# Designing a minibinder for a DUF982 domain-containing protein from Kaistia

Target sequence: MLDNMGDEFKPVHVWITAGTTQVVGDVVRAAEILLKHWPAEFANTDLHNAARLACLEAWQDDGEISAARDSFHAAAQEAGILAPDEVRPTRGTDPRRRRAPRRG

Starting binder sequence: SREELERIKERVERLKNSGKSDVAEMKKELKEIIKDLSSYKKKASETSSFESKRFEKLMKEAENFLKTDKGSLEALLIFSLLLNEIEKALEAEQ

Structure prediction before any mutation:
Amino acid sequence: MLDNMGDEFKPVHVWITAGTTQVVGDVVRAAEILLKHWPAEFANTDLHNAARLACLEAWQDDGEISAARDSFHAAAQEAGILAPDEVRPTRGTDPRRRRAPRRG
Amino acid sequence: SREELERIKERVERLKNSGKSDVAEMKKELKEIIKDLSSYKKKASETSSFESKRFEKLMKEAENFLKTDKGSLEALLIFSLLLNEIEKALEAEQ
């Protein structure tokens, strides 16, 4: 059966080509982009390699899936391909900034 | 030695460029590459010519891949990372 939080993580949006974004929501998709669609100017940098290794480790259950996401995000930021939606990580954001918990 | 590492590099490049649909063949070749790299690292540890926690992690992940039924995308990750580590070691050797 499907595992709930296996290789999936909170999406990271990236520009692969001008005017086209990709939604990267799992380790497999992140790895594919890192291997097949990465800007040549930023290939094999320390961050690019760290992202590929973190994806491999998460894939092998030897690393955290969130670490793969964060490493991919950092590499994408270095490469200048981050789309605006993922510059505000919702995981670390406090959505409870609604003054007081008066919601019933 | 440098020559040994360059030969290993050529093997990995060849495998990366050809391997995709035949995972069993890729695993057979990768197993021999792991053995050669392990032997190289064992010799190099006596001279401290190469030290990398990333290399050790990568070797572990490559050995784990041999035990799984994972597909060719994971193998390409491993080959790409191995090439990067070999390139670093070649630069350090001079």

All structures here are computed, and their effects on binding are estimates that no experiment has tested.

## The binder's third and fourth helices

Would the variant with L to W at position 76 and S to D at position 80 bind less well than the starting design? No, it is predicted to bind about as well. In helix 4, both original side chains only graze the target. W76 now rests against target L35 and D80 forms a salt bridge with target R52, but the new contacts bring no net benefit.

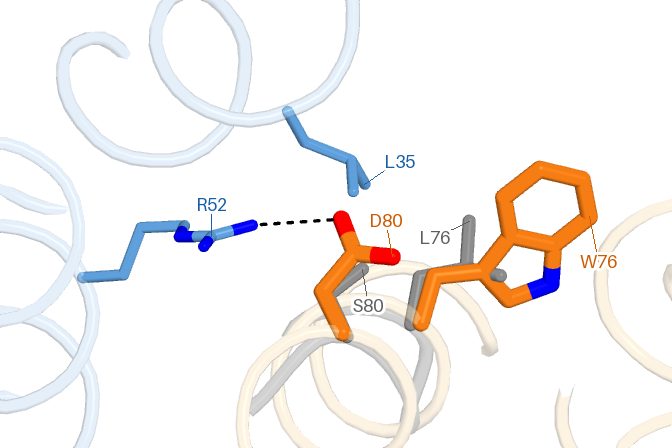
L to W at position 76 and S to D at position 80 near target L35 and R52, with old side chains gray, new ones orange and target residues blue. Each close-up shows one of several predicted models, with close polar atoms joined by dashes; a bond that most other predictions lack is treated as absent in the text.

What would you expect from F to Y at position 65 with L to M at position 73? Expect far weaker binding, by prediction. Originally, binder F65 brushes target Q60, and binder L73 lies against target E32, L35 and W59. The variant cannot be placed reliably on the target, so its contacts offer no explanation.

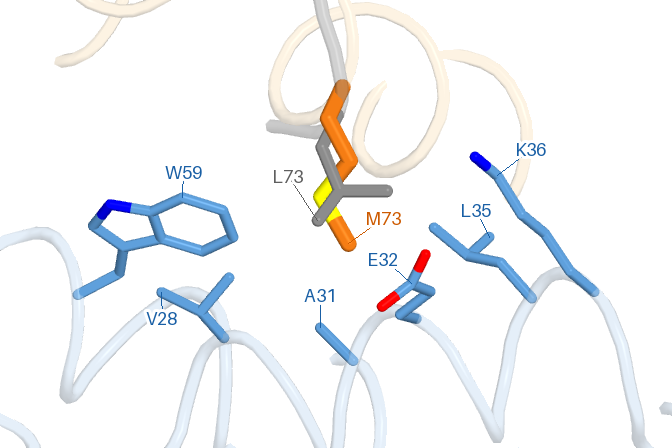
L to M at position 73, overlaid on the earlier pose, near target E32, L35 and W59.

What do E to V at position 61 and N to S at position 84 do to affinity? They raise the predicted affinity, and this variant becomes the running best. Binder E61, in helix 3, sat close to the like charges of target E57 and D62. V61 keeps contact with target L56 and Q60 and makes a backbone hydrogen bond to Q60. Binder S84 retains the hydrogen bond to target N49 and adds one to N44. Relief of repulsion is a plausible cause, though either mutation could contribute.

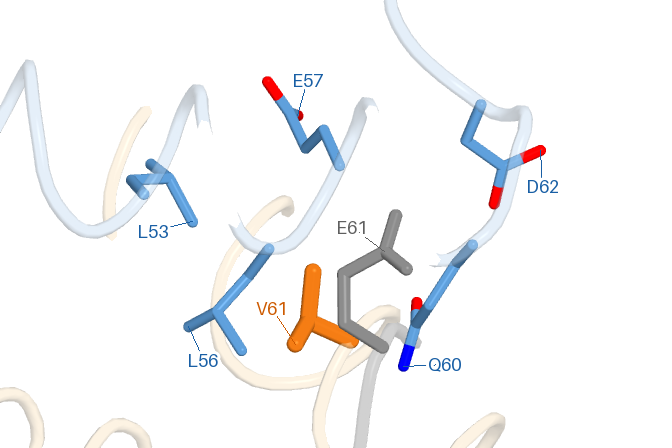
E to V at position 61 near target L56, E57, Q60 and D62.

## Around target N49, R52 and L35

Does the variant with E to L at position 85 bind more tightly than the running best? No, modeled binding is essentially unchanged. Leucine cannot make the hydrogen bond that binder E85 made to target N49, and hardly reaches that residue. The bond appears dispensable.

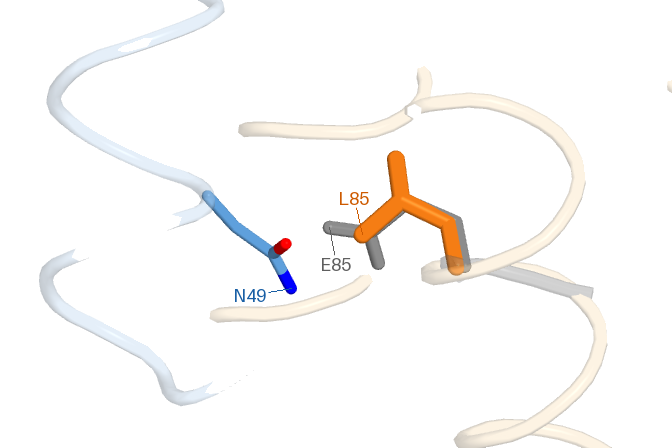
E to L at position 85 near target N49.

Does pairing K to L at position 60 with L to N at position 81 favor binding or disfavor it? The prediction disfavors it. Binder L60 loses the lysine's salt bridge to target D62. Binder N81 stays against target R52 and L53 and trades N49 for L56, putting a polar amide beside leucines. Either the lost charge pair or the poorer hydrophobic match could be responsible.

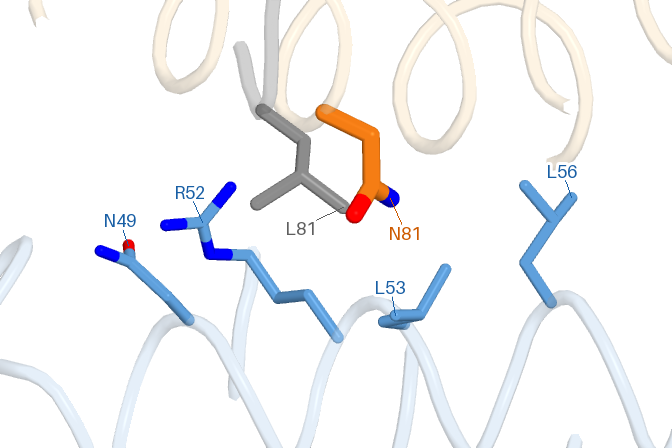
L to N at position 81 near target N49, R52, L53 and L56.

Which direction does binding move with L to Y at position 76? Nowhere; the estimate stays flat. Binder L76 rests on target L35 in the running best, whereas tyrosine only skims it. A hydrogen bond appears between binder S80 and target R52, but the larger ring offers no overall advantage.

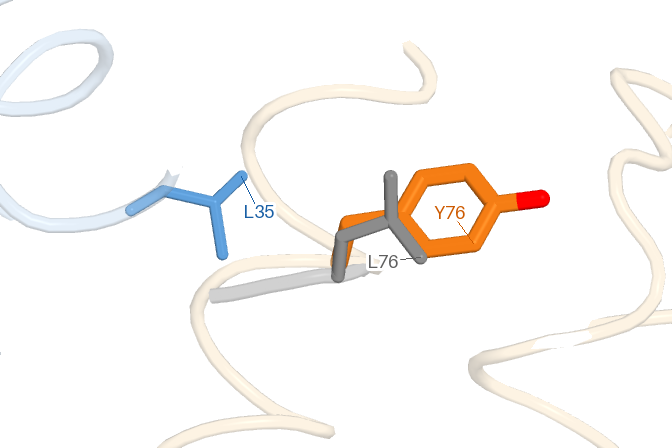
L to Y at position 76 near target L35.

## Along target L53 and L56

Would the variant with E to K at position 74 and L to I at position 81 bind less well than the running best? Yes, less well, according to the prediction. Binder K74 gives up the glutamate's hydrogen bond to target Q60 and lies against L56 and W59, a hydrophobic setting that may suit its charge poorly. Binder I81 keeps target R52 and L53 but loses N49, perhaps because it branches closer to the backbone. The two effects cannot be separated.

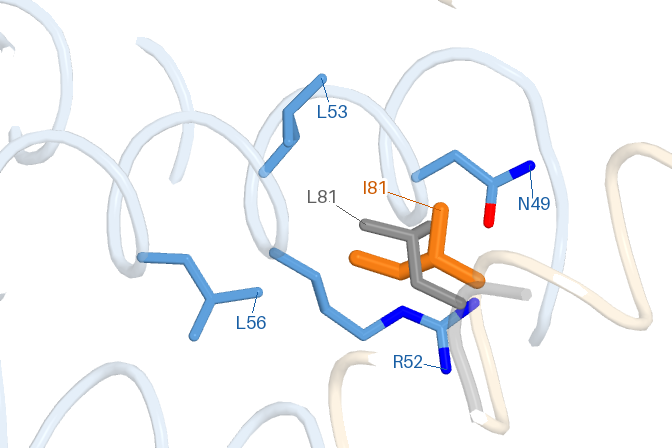
L to I at position 81 near target N49, R52 and L53.

What would you expect if K to L at position 57 and I to A at position 78 were applied together? Expect much weaker modeled binding. Binder K57 lay against target L53 and binder I78 against target L56, and both replacements scarcely reach those partners. Binder V61 also loses its hold on target Q60. The shorter side chains probably leave the two target leucines poorly covered.

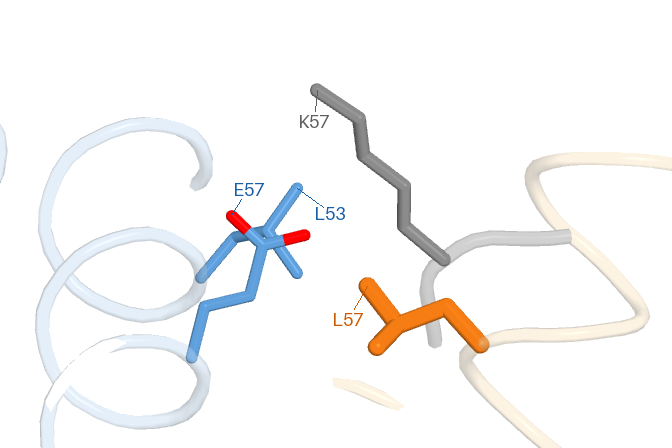
K to L at position 57 near target L53 and E57.

What does R to Q at position 54 do to affinity? It leaves the predicted affinity about where it was. Binder R54 forms a salt bridge with target D46 and leans on L53, while glutamine only grazes A50 and L53. That salt bridge seems to contribute little.

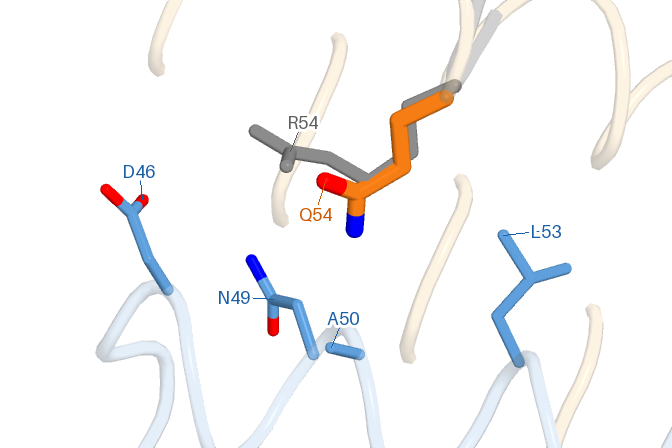
R to Q at position 54 near target D46, A50 and L53.

Does the variant with R to F at position 54 and S to D at position 80 bind more tightly than the running best? Yes, it is predicted to, and both mutations are carried forward. Binder F54 exchanges the salt bridge to target D46 for packing against N49 and L53. Binder D80 pairs with target R52, which serine hardly reached, and binder V61 gains contact with target L53. Ring packing and charge pairing could each help, although D80 brought no gain alongside W76 earlier.

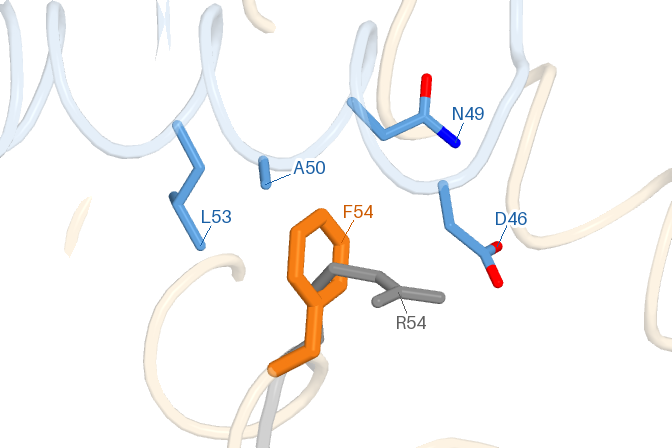
R to F at position 54 near target D46, N49 and L53.

Does combining V to S at position 61 with K to L at position 88 favor binding or disfavor it? Neither, the model suggests. Binder S61 loses contact with target L53, but keeps L56 and the backbone bond to Q60 and adds another hydrogen bond there. Binder L88 loses the lysine's salt bridge to target D46. Unless the effects cancel, position 61 accepts a small neutral residue whether polar or not.

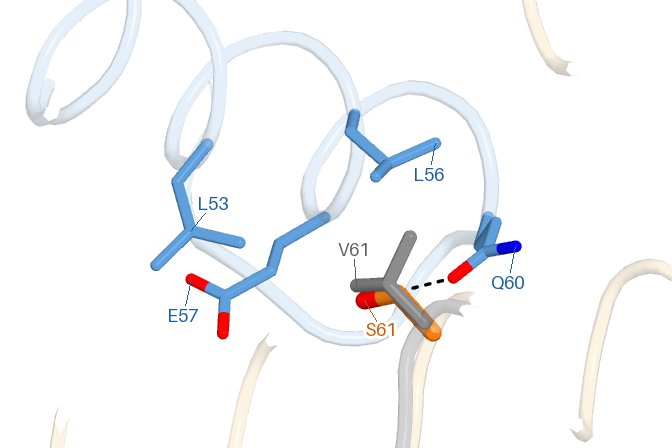
V to S at position 61 near target L53, L56 and Q60.

Which direction does binding move with L to V at position 58? The prediction stays level. Both side chains make only glancing contact with target L53, so shortening this binder residue probably sacrifices little.

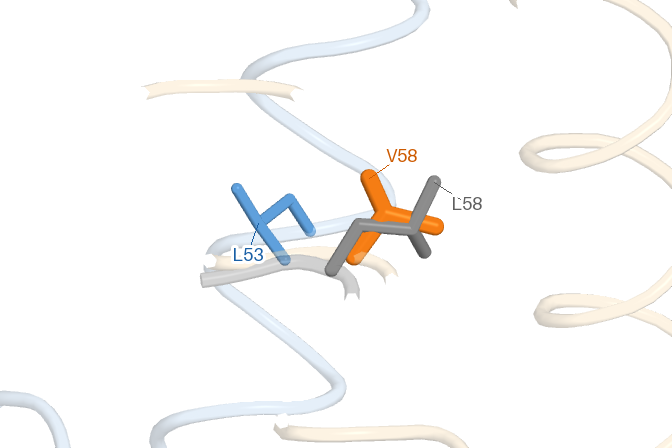
L to V at position 58 near target L53.

## Near target V28, A31 and W59

Would the variant with E to M at position 74 bind less well than the running best? No, it is predicted to bind better, and it becomes the new running best. Binder E74 touched target L56 and hydrogen-bonded to Q60. Methionine gives up that bond but nestles among target V28, A31, L56 and W59, while binder F65 gains contact with W59. A flexible, uncharged side chain probably suits this hydrophobic patch better than a carboxylate.

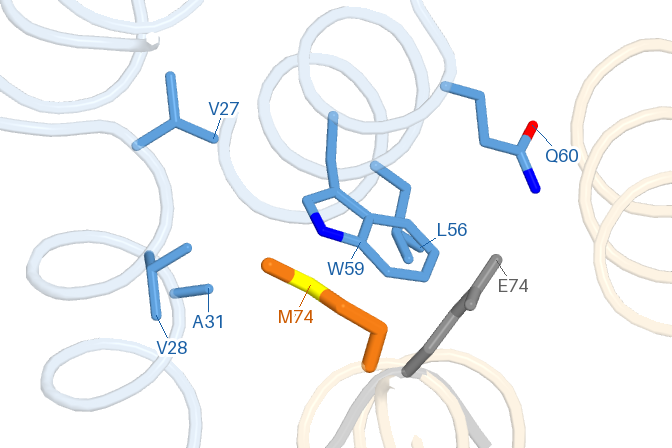
E to M at position 74 near target V28, A31, L56, W59 and Q60.

What would you expect from L to M at position 73 with L to Y at position 76? Expect roughly unchanged binding in the model. Binder M73 keeps target E32 and shifts from L35 to A31 and K36, while binder Y76 rests on L35 as leucine did. This tolerance of M73 casts suspicion on Y65 in the earlier pairing, although the surrounding binder has since changed.

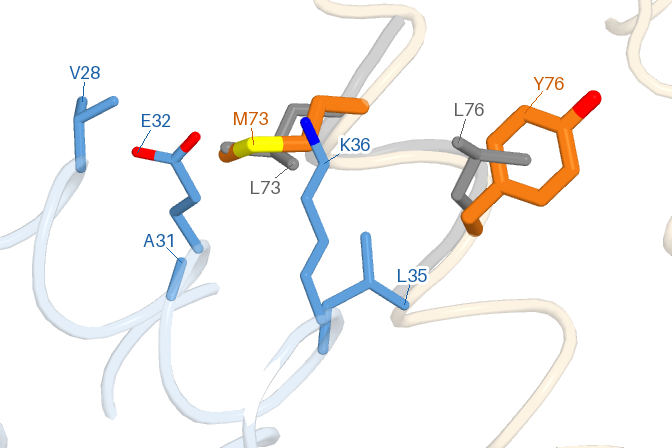
L to M at position 73 and L to Y at position 76 near target A31, E32, L35 and K36.

## The flanks of the interface

What does F to A at position 54 do to affinity? It leaves the computed affinity much the same. Alanine loses the ring's packing against target N49 and only brushes L53. The ring is therefore unlikely to be essential, even though it arrived in a trial that improved the design.

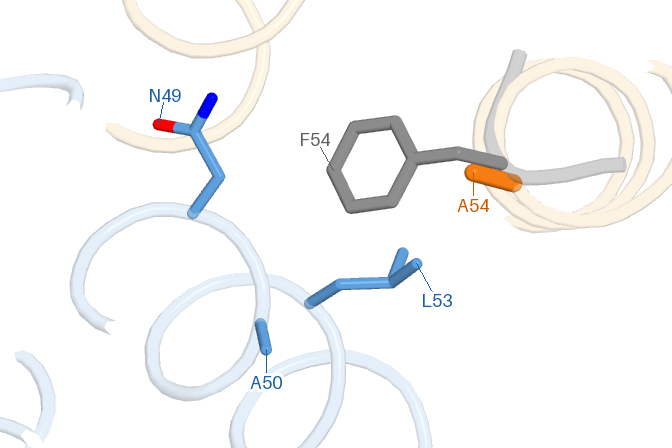
F to A at position 54 near target N49 and L53.

Does the variant with L to V at position 73 bind more tightly than the running best? No, predicted binding hardly changes. Binder V73 stays against target E32 and touches A31 in place of L35. This position seems to accept hydrophobic side chains of several shapes.

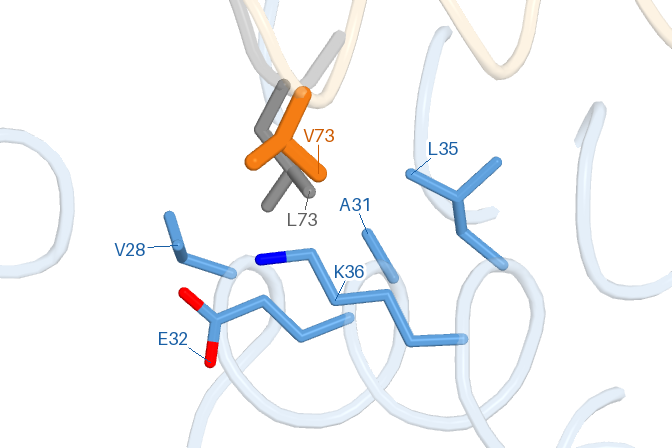
L to V at position 73 near target A31, E32 and L35.

Does N to D at position 64 together with S to D at position 84 favor binding or disfavor it? It disfavors binding in the model. Binder N64 hydrogen-bonded to target D62, whereas D64 brings a like charge close to it. Binder D84 swaps serine's hydrogen bond to target N49 for a salt bridge with R52, already the partner of binder D80. Repulsion at position 64 is a likely cost, but neither mutation is tested alone.

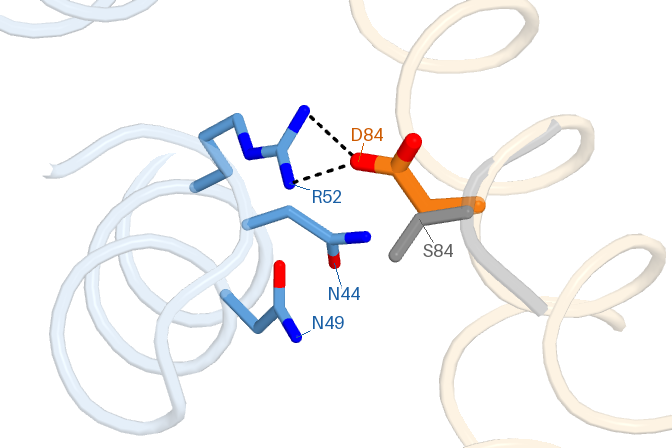
S to D at position 84 near target N44, N49 and R52.

Which direction does binding move with K to I at position 70? Downward, by prediction. This binder loop residue only skims target W59 before and after, so its own contacts do not explain the drop. However, binder M74 loses target V28 and A31, and binder F65 loses W59, suggesting that the mutation unsettles nearby packing.

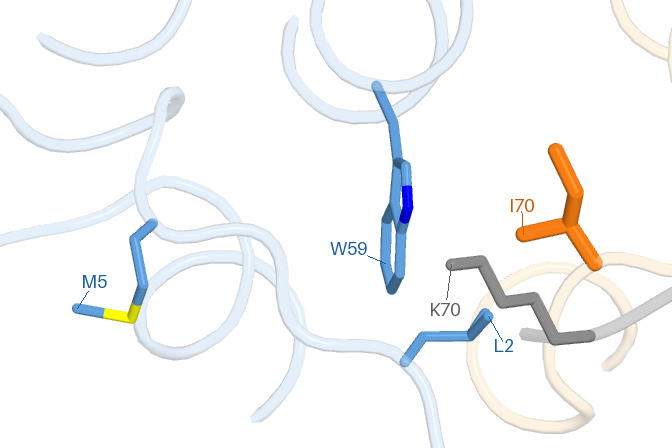
K to I at position 70 near target L2, M5 and W59.

Would the variant with F to L at position 54 and L to Y at position 81 bind less well than the running best? Yes, it is predicted to bind far less well. Binder F54 and L81 both lay against target N49 and L53, with L81 also against R52, and the variant has no dependable modeled position on the target. Because position 54 tolerates even alanine, the likelier cause is a tyrosine too bulky for position 81.

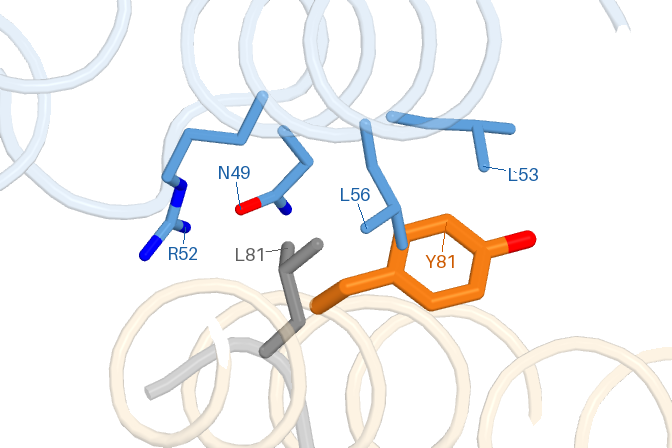
L to Y at position 81 near target N49, R52, L53 and L56.

## What this target wants from a binder

The best design carries R to F at position 54, E to V at position 61, E to M at position 74, S to D at position 80 and N to S at position 84. It is predicted to bind far better than the starting design, with a confidently modeled interface.

Final binder sequence: SREELERIKERVERLKNSGKSDVAEMKKELKEIIKDLSSYKKKASETSSFESKFFEKLMKVAENFLKTDKGSLMALLIFDLLLSEIEKALEAEQ

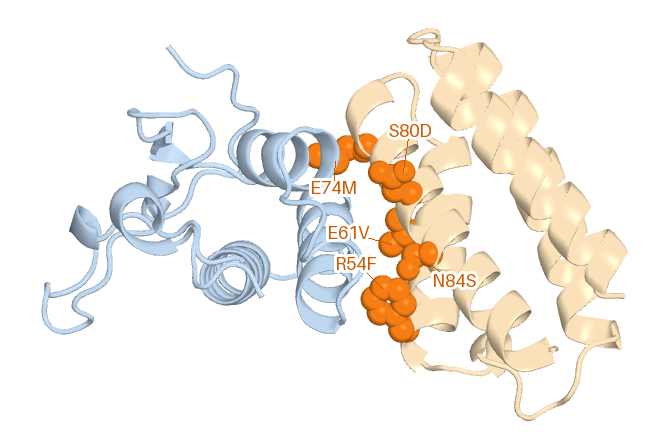
The whole final complex, with the target pale blue, the binder pale orange and side chains that differ from the start as orange spheres.

The predictions favor a hydrophobic face on binder helix 4. M74 has the clearest support, filling the patch formed by target V28, A31, L56 and W59. Binder L77, which is never varied, spans target A31, L35, R52 and L56. Binder I78 and L81 cover target L56 and L53, helped by K57 in helix 3, and all three look worth keeping, although each is changed only alongside another mutation.

Around this core, the predictions favor a small neutral residue at binder position 61, F65 against target W59, and K70 in the loop. The polar pairings to retain are binder N64 with target D62, binder D80 with target R52, and binder S84 with target N44 and N49. Binder positions 54, 58, 73, 76 and 85 appear more forgiving.

The models argue against acidic side chains near target E57 and D62, charge at binder position 74, shorter side chains at positions 57 and 78 together, and a polar or bulky replacement for binder L81.